A leucine on a helix lies at the heart of this site, ringed by aromatic side chains from an antibody's heavy (HC) and light (LC) chains. It belongs to general odorant-binding protein 19a of Drosophila melanogaster. All structures and outcomes here are computed, and none has been checked by experiment.

The target: GVTEEQMWSAGKLMRDVCLPKYPKVSVEVADNIRNGDIPNSKDTNCYINCILEMMQAIKKGKFQLESTLKQMDIMLPDSYKDEYRKGINLCKDSTVGLKNAPNCDPAHALLSCLKNNIKVFVFP

The starting antibody Fv: VH: QVQLVQSGAEVKKPGASVKVSCKAFGYSILLDAIHWVRQAPGQGLEWVGWIFPLFNKTNYAQKFQGRVTMTRDTSISTAYMELSRLRSDDTAVYYCARFNFVGPDGYIWGQGTMVTVSS VL: DIQMTQSPSSVSASVGDRVTIACRASESISNYLNWYQQRPGKAPQLLIYAASNLKSGVPSRFSGSGSGTDFTLTINSLQPEDFATYYCQQIKTHRVTFGGGTKLEIK

Here is the predicted structure of the unmutated complex.
């Protein structure tokens, strides 16, 4: 299976793709999000959306449950998988009824739900 | 032992395309970017771009945008770089490399592939 | 993209000499700077990572210093095997860039 080093290396790459697109999101803010401090602003929400779209967890503001489960099975060390699978399923309706543009609200809703339902929270 | 092994040298005419392969041994290429770096004879190292095989996501240096395509076949742990509309100044050794930003043991280079473009 | 300016472009030196090579980044890269040695016909080999950390197996005569924008590679008491080309590389992001290289030649 995937090592923690491989997981965090992939996370850094996703951040390197997404963070430059949102210059108002500082490295410090991105680090806070990684650690579970998830602000609710357009810029931070759309940064999160960039990450989640890259992971194929969100498409046009809609949560992609089956794709997300598949990606987590590939990306996470074995010890993380059961907790993540349960938390992802608990969040399957987190984006229902939300509009994506311009504020990327579904991304905020999904990540907030995952943070609240996954004990060992990891994010790029 | 972790290795990147590249395809053999190529001689091409101007206007043609070349596709160089880079096969990984001893690790999964899914969760690391594979970078491509070239070096013209007597010149320095020039970054061409990267591919992230899991998501099939690419990022190219501006100089190569529109002429380079990076692909992969994850079933055989292989990345590819294709450069089109070749010119004589594309003559170079092309390296694939892994730059693991977590630690020093993840800095792995392929042996290089000489691509010669001549009429 | 972050530009790396490396100087000098070449150095002529004798066995036993001390040589310094400078690398300057166009913006702060903290300590995300690597140094490579490249022998003719071979791929680059990592010498130093995170600005100052020697890779395992690299002789202690090599040292790196600096942070932010200004970095230095120092080789104390040159040996015959040290005559090669040296490159700095920034790795602050995956859009990596290299210095122009410094060719170290025997006098």

Numbering runs sequentially along each chain, not by an antibody scheme. Antibody residues carry HC or LC; unprefixed residues, like that leucine, Leu13, are the target's.

## Round 1: Charges and rings

What do HC K57V, HC F101N, LC K92R and LC H94Y do together? HC Lys57 touches Met54 near Lys21, HC Phe101 and LC Lys92 contact Lys12, and LC His94 meets Lys12, Leu13 and Asp16.

The result ranks better and becomes the working design. HC Val57 keeps Met54 without the like-charge pairing, and LC Tyr94 hydrogen-bonds to Ser9, while HC Asp32 loses that partner. LC Arg92 retains a backbone bond to Lys12, and HC Asn101 has no steady contact. Charge relief plausibly contributes.

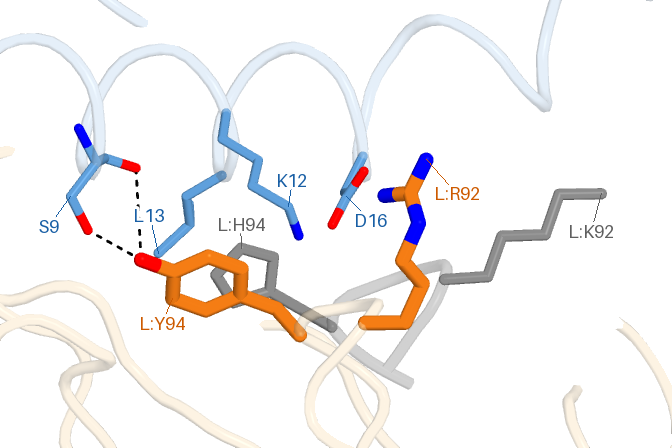
LC H94Y and K92R beside Ser9, Lys12, Leu13 and Asp16, with old side chains gray, new ones orange and target residues blue. Throughout, dashed lines are the polar contacts of just the one model drawn; only those that persist from model to model count as bonds in the text.

## Round 2: A ring at HC 54

HC Leu54 rests on Ile74 and Met75, while LC Thr93 grazes Lys12 and Asp16. How do HC L54F and LC T93N fare?

They rank far worse, with no reliable placement on the target. The rigid ring may not fit where leucine does.

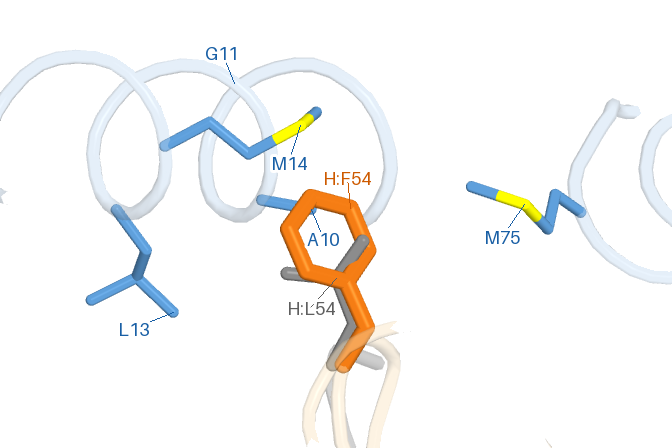
HC L54F with Ala10, Gly11, Leu13, Met14 and Met75.

## Round 3: Tryptophans and a lysine

What about HC L31W, F52K and L54V with LC Y94W? HC Leu31 touches Val2, HC Phe52 covers Ala10 and Leu13, HC Leu54 meets Ile74 and Met75, and LC Tyr94 spans Ser9 to Asp16.

This variant ranks far worse, and its pose is uncertain. Charge against a nonpolar patch is one suspect, and tryptophan's bulk another.

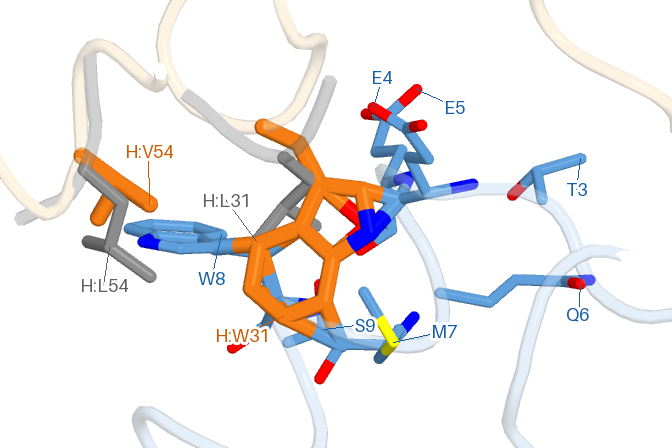
HC L31W and L54V with target residues Thr3 through Ser9.

## Round 4: Across the heavy-chain loops

HC Asp32 brushes Ser9, HC Phe52 covers Ala10 and Leu13, HC Asn59 has no steady partner, and HC Val102 leans on Glu5. What follows from HC D32Y, F52S, N59Y and V102N?

The ranking is far worse. Without a trustworthy pose, contacts cannot identify the cause.

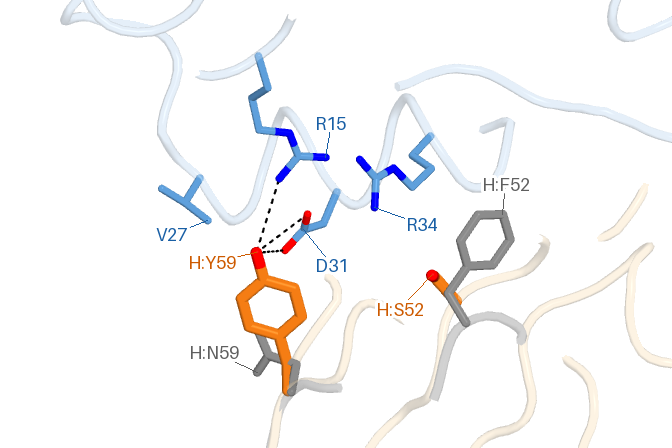
HC N59Y and F52S with Arg15, Val27, Asp31 and Arg34.

## Round 5: Two serines

Neither HC Asp105 nor LC Ile91 steadily touches the target. Do HC D105S and LC I91S matter?

The pair ranks far better and joins the working design. LC Ser91 only skims Lys12 and HC Ser105 stays clear, so contacts don't explain the gain. The third loops of both chains may settle more comfortably.

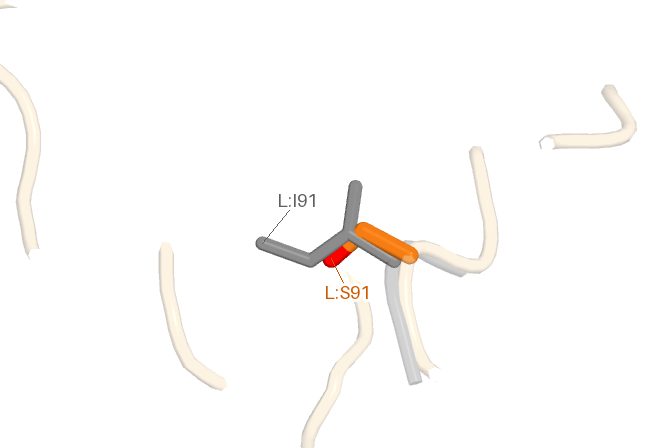
LC I91S, with no target residue near enough to draw.

## Round 6: Reshaping CDR-H3

What happens with HC T58A, V102G, P104Y and G106S? Of the old residues, only HC Val102 touches the target, at Glu5.

The ranking hardly moves, and the working design stands. HC Tyr104 reaches Gln6, but HC Gly102 gives up Glu5 and HC Val57 leaves Met54, perhaps an even trade.

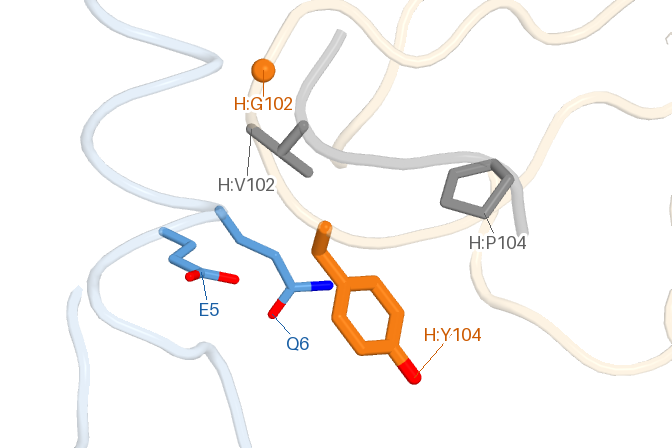
HC P104Y and V102G beside Glu5 and Gln6.

## Round 7: Histidine and aspartate

HC Phe52 lies on Ala10 and Leu13, while HC Pro104 has no lasting contact. Where do HC F52H and P104D lead?

They rank far worse, leaving no dependable pose. Aspartate might disturb the loop or repel Glu5, though the histidine could also be responsible.

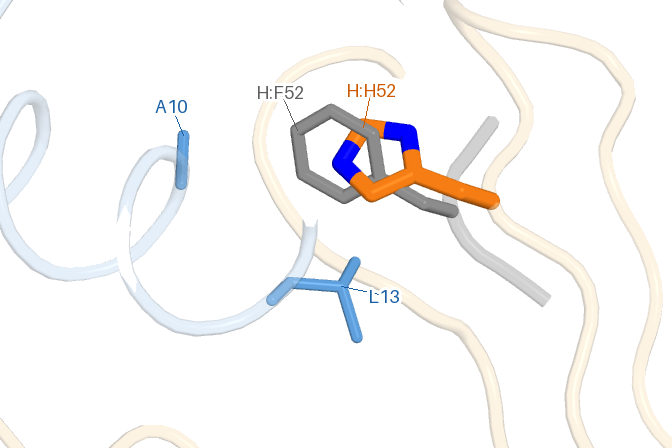
HC F52H beside Ala10 and Leu13.

## Round 8: Two phenylalanines

How do HC N101F and LC Y94F compare with the working design? HC Asn101 grazes Ser9 and Lys12; LC Tyr94 hydrogen-bonds to Ser9 and contacts Lys12, Leu13 and Asp16.

They rank about level and are set aside. LC Phe94 keeps everything but the Ser9 bonds, suggesting those are dispensable, and HC Phe101 only brushes Lys12.

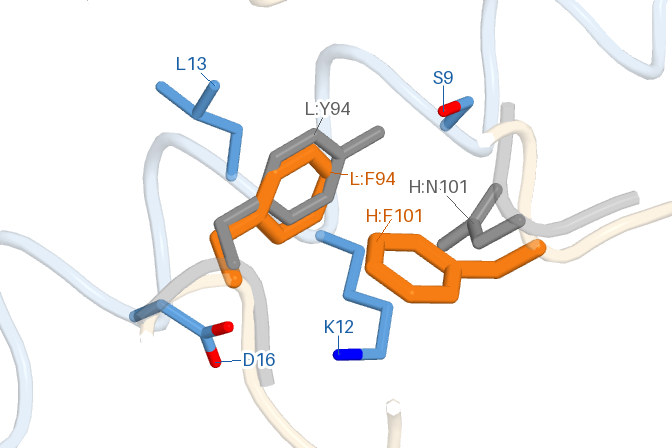
LC Y94F and HC N101F with Ser9, Lys12, Leu13 and Asp16.

## Round 9: CDR-H2 and CDR-H3 together

What comes of HC F52H, P53F, V102G and G106S? HC Phe52 meets Ala10 and Leu13 and HC Val102 meets Glu5; the other two lack steady partners.

The rank is essentially unchanged, so nothing is kept. HC His52 holds Leu13, while HC Phe55 trades Met55 and Gln71 for Ala10 and Leu13. Histidine is tolerated here, so round 7 may reflect the aspartate or the absence of HC Phe53.

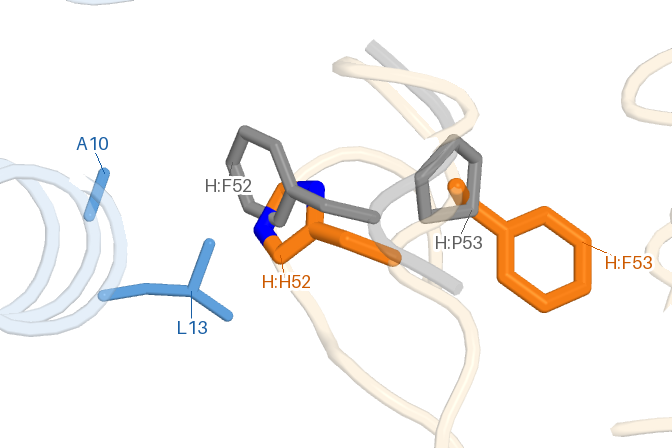
HC F52H and P53F beside Ala10 and Leu13.

## Round 10: Replacing both prolines

And if HC F52H and P53F come with HC T58A and P104Y? Among the old residues, only HC Phe52 makes steady contact, with Ala10 and Leu13.

This combination ranks better and is carried forward. HC His52 again holds Leu13 and HC Phe55 shifts as before, while the other new residues make no steady contact. Since round 9 shares that shift, loop shape may account for the difference.

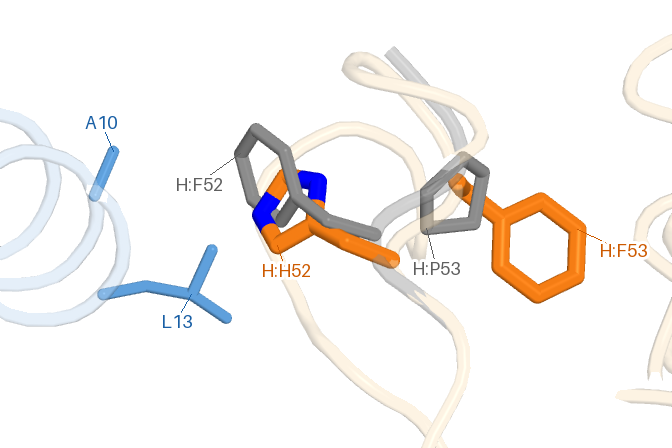
HC F52H and P53F with the target's Ala10 and Leu13.

## Round 11: One smaller, one larger

HC His52 touches Leu13, and LC Ser91 skims Lys12. What do HC H52S and LC S91Y change?

The ranking stays about the same, and neither is adopted. Both positions keep their partners. HC Phe55 loses Ala10, while HC Val57 gains Val17 and HC Asn100 bonds to Ser9. A ring at HC 52 appears optional in this setting.

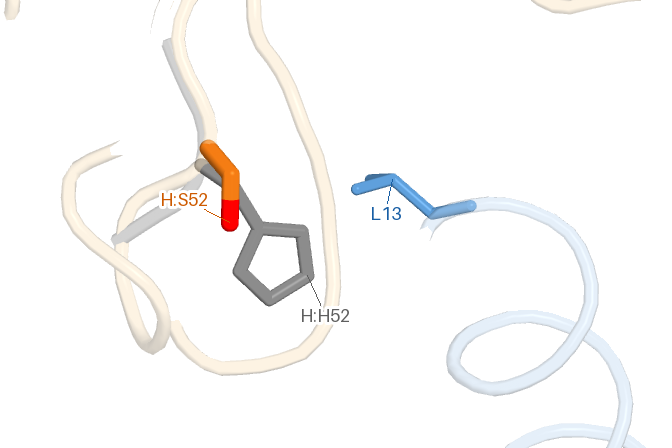
HC H52S beside Leu13.

## Round 12: Near the target's N-terminus

How does the site respond to HC L31V and V102H? The old residues rest on Val2 and Glu5, respectively.

It is roughly a tie, and the working design stays. HC Val31 keeps Val2, while HC His102 lies against Trp8 and Ser9 and bonds to the Trp8 backbone. These contacts may merely replace the one with Glu5.

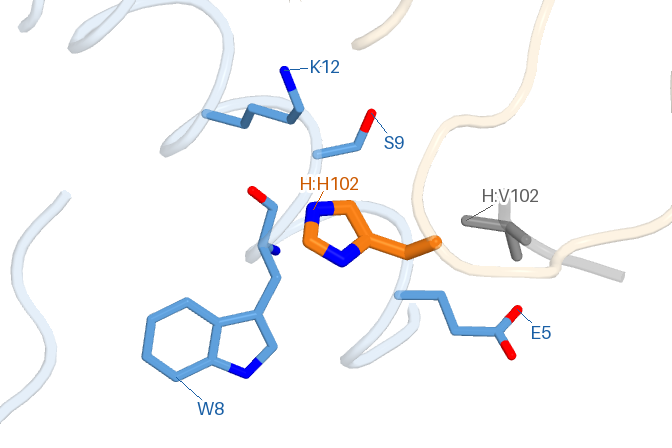
HC V102H with Glu5, Trp8, Ser9 and Lys12.

## Round 13: A branch and a hydroxyl

HC Leu31 touches Val2, and LC Tyr94 engages Ser9, Lys12, Leu13 and Asp16. What do HC L31I and LC Y94F bring?

The design ranks better, and both are kept. HC Ile31 reaches Gln6 as well as Val2, while LC Phe94 sheds only the Ser9 bonds. Snugger nonpolar packing may help, but neither mutation is tested alone.

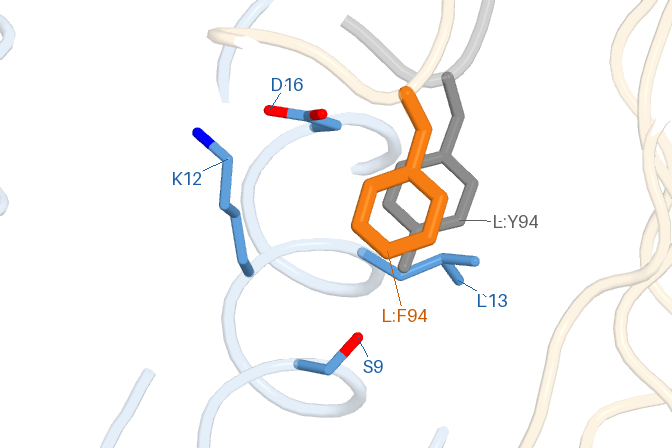
LC Y94F beside Ser9, Lys12, Leu13 and Asp16.

## Round 14: Reversions and a threonine

What is the effect of HC I31L, V102T, Y104P and S105D? HC Ile31 touches Val2 and Gln6, HC Val102 meets Glu5 and Ser9, HC Tyr104 grazes Glu5, and HC Ser105 stands clear.

The variant ranks about equal and is not retained. HC Leu31 loses Gln6, but HC Thr102 picks it up, possibly compensating. Tolerance of HC Asp105 hints that round 5 owes more to replacing LC Ile91.

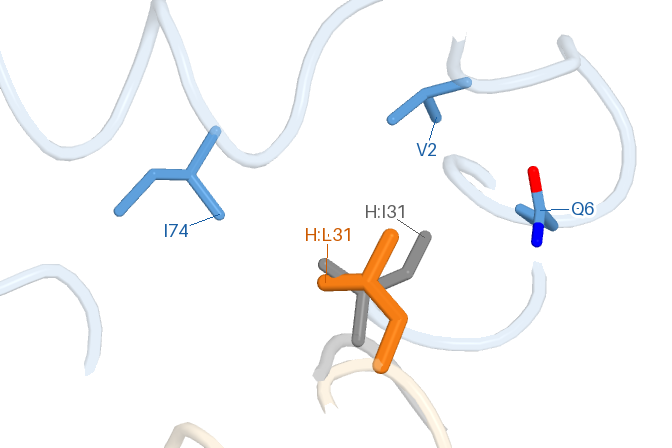
HC I31L with Val2, Gln6 and Ile74.

## Round 15: Isoleucine and arginine

HC Phe55 nestles among Ala10, Leu13, Met14, Met54 and Met75, whereas HC Gly103 has no steady partner. How do HC F55I and G103R do?

They rank far worse, and no convincing complex emerges. Isoleucine probably cannot cover this patch as a ring does, although arginine could also strain CDR-H3.

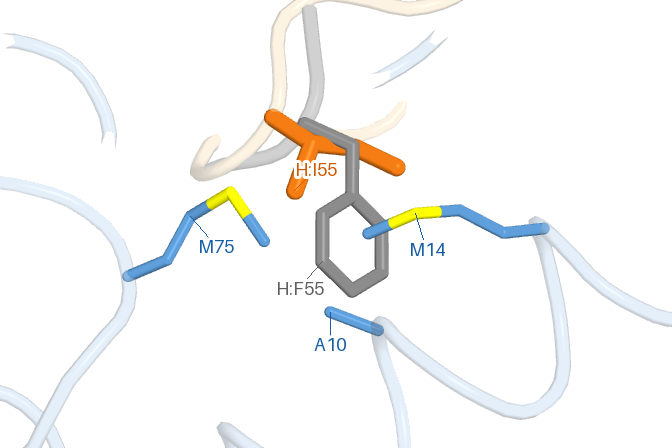
HC F55I with Ala10, Met14 and Met75.

## Round 16: Polar side chains for rings

What about HC L30I, F55Q and Y104N with LC F94K? HC Leu30 touches Ile74, HC Phe55 fills the methionine-rich patch, HC Tyr104 brushes Glu5, and LC Phe94 covers Lys12 and Leu13.

The set ranks far worse, with its placement unresolved. Polar groups likely suit those greasy surfaces poorly, and LC Lys94 could repel Lys12.

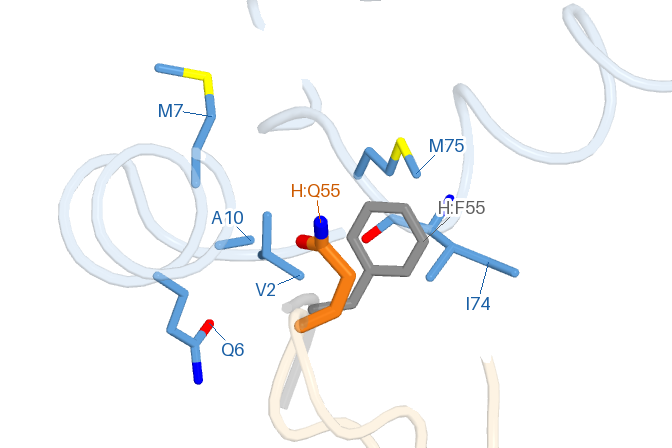
HC F55Q with Val2, Gln6, Met7, Ala10, Ile74 and Met75.

## Round 17: A ring at HC 31

Where do HC I31F, N101G and G106S land with LC V96L? Only HC Ile31 has steady partners beforehand, Val2 and Gln6.

They rank far worse. HC Phe31 keeps Val2 but swaps Gln6 for Ile74, which HC Leu30 loses, and HC Gly101 skims Glu5. The ring may crowd its neighbour, though indirect effects of the other mutations remain possible.

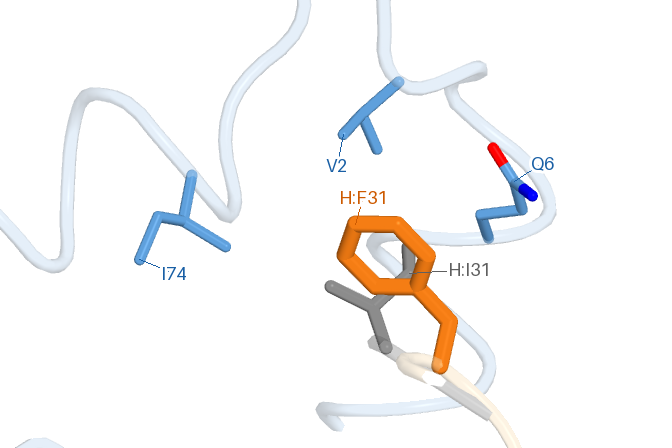
HC I31F beside Val2, Gln6 and Ile74.

## Round 18: Two tyrosines

HC Ile31 touches Val2 and Gln6, LC Phe94 contacts Lys12, Leu13 and Asp16, and HC Asp32 and HC Gly106 stand clear. What results from HC I31L, D32Y and G106S with LC F94Y?

This version ranks worse and is dropped. Ser9 gains hydrogen bonds from LC Tyr94 and CDR-H3, and HC Tyr32 grazes Gln6, but HC Leu30 loses Ile74. The added bonds may not repay the cost of burying polar groups and losing that packing.

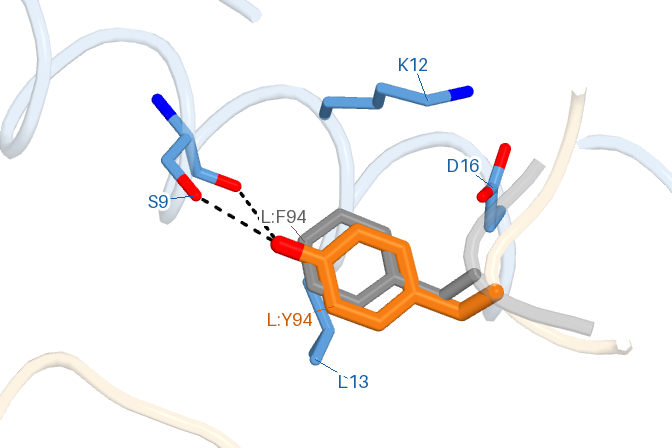
LC F94Y beside Ser9, Lys12, Leu13 and Asp16.

## What the target wants

The best design comes from round 13 and ranks far better than the start, with a confidently predicted interface.

Its sequence: VH: QVQLVQSGAEVKKPGASVKVSCKAFGYSILIDAIHWVRQAPGQGLEWVGWIHFLFNVANYAQKFQGRVTMTRDTSISTAYMELSRLRSDDTAVYYCARFNNVGYSGYIWGQGTMVTVSS VL: DIQMTQSPSSVSASVGDRVTIACRASESISNYLNWYQQRPGKAPQLLIYAASNLKSGVPSRFSGSGSGTDFTLTINSLQPEDFATYYCQQSRTFRVTFGGGTKLEIK

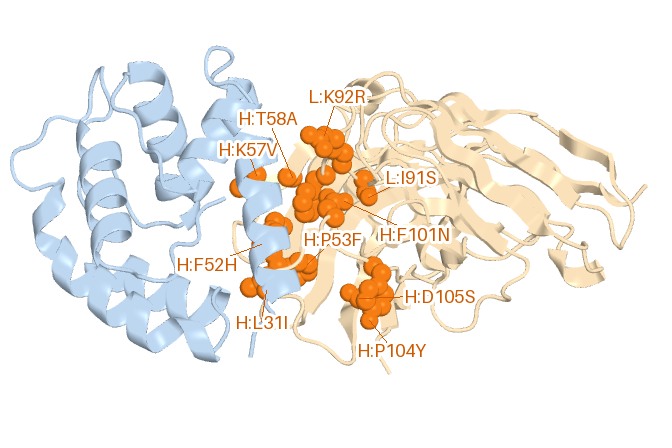
The final complex, with the target pale blue, the antibody pale orange and side chains changed from the start as orange spheres.

The predictions favor a nonpolar core: an aromatic HC Phe55 against Ala10, Leu13 and the methionines, HC Trp50 on Leu13 and Val17, and leucines at HC 30 and HC 54 against Ile74. LC 94 suits a ring over Lys12 and Leu13, with no need for a hydroxyl, while backbone hydrogen bonds tie LC 92 to Lys12 and LC 94 to Asp16. A medium aliphatic side chain suits HC 31. HC 52 and HC 102 accept more variety, depending on their neighbours, and loop positions with little direct contact can matter too.

The predictions disfavor designs with bulky rings at HC 31 or HC 54, without the ring at HC 55, or with lysine beside Leu13, though each of these comes bundled with other mutations. Extra hydrogen bonds to Ser9 are no dependable route to stronger predicted binding.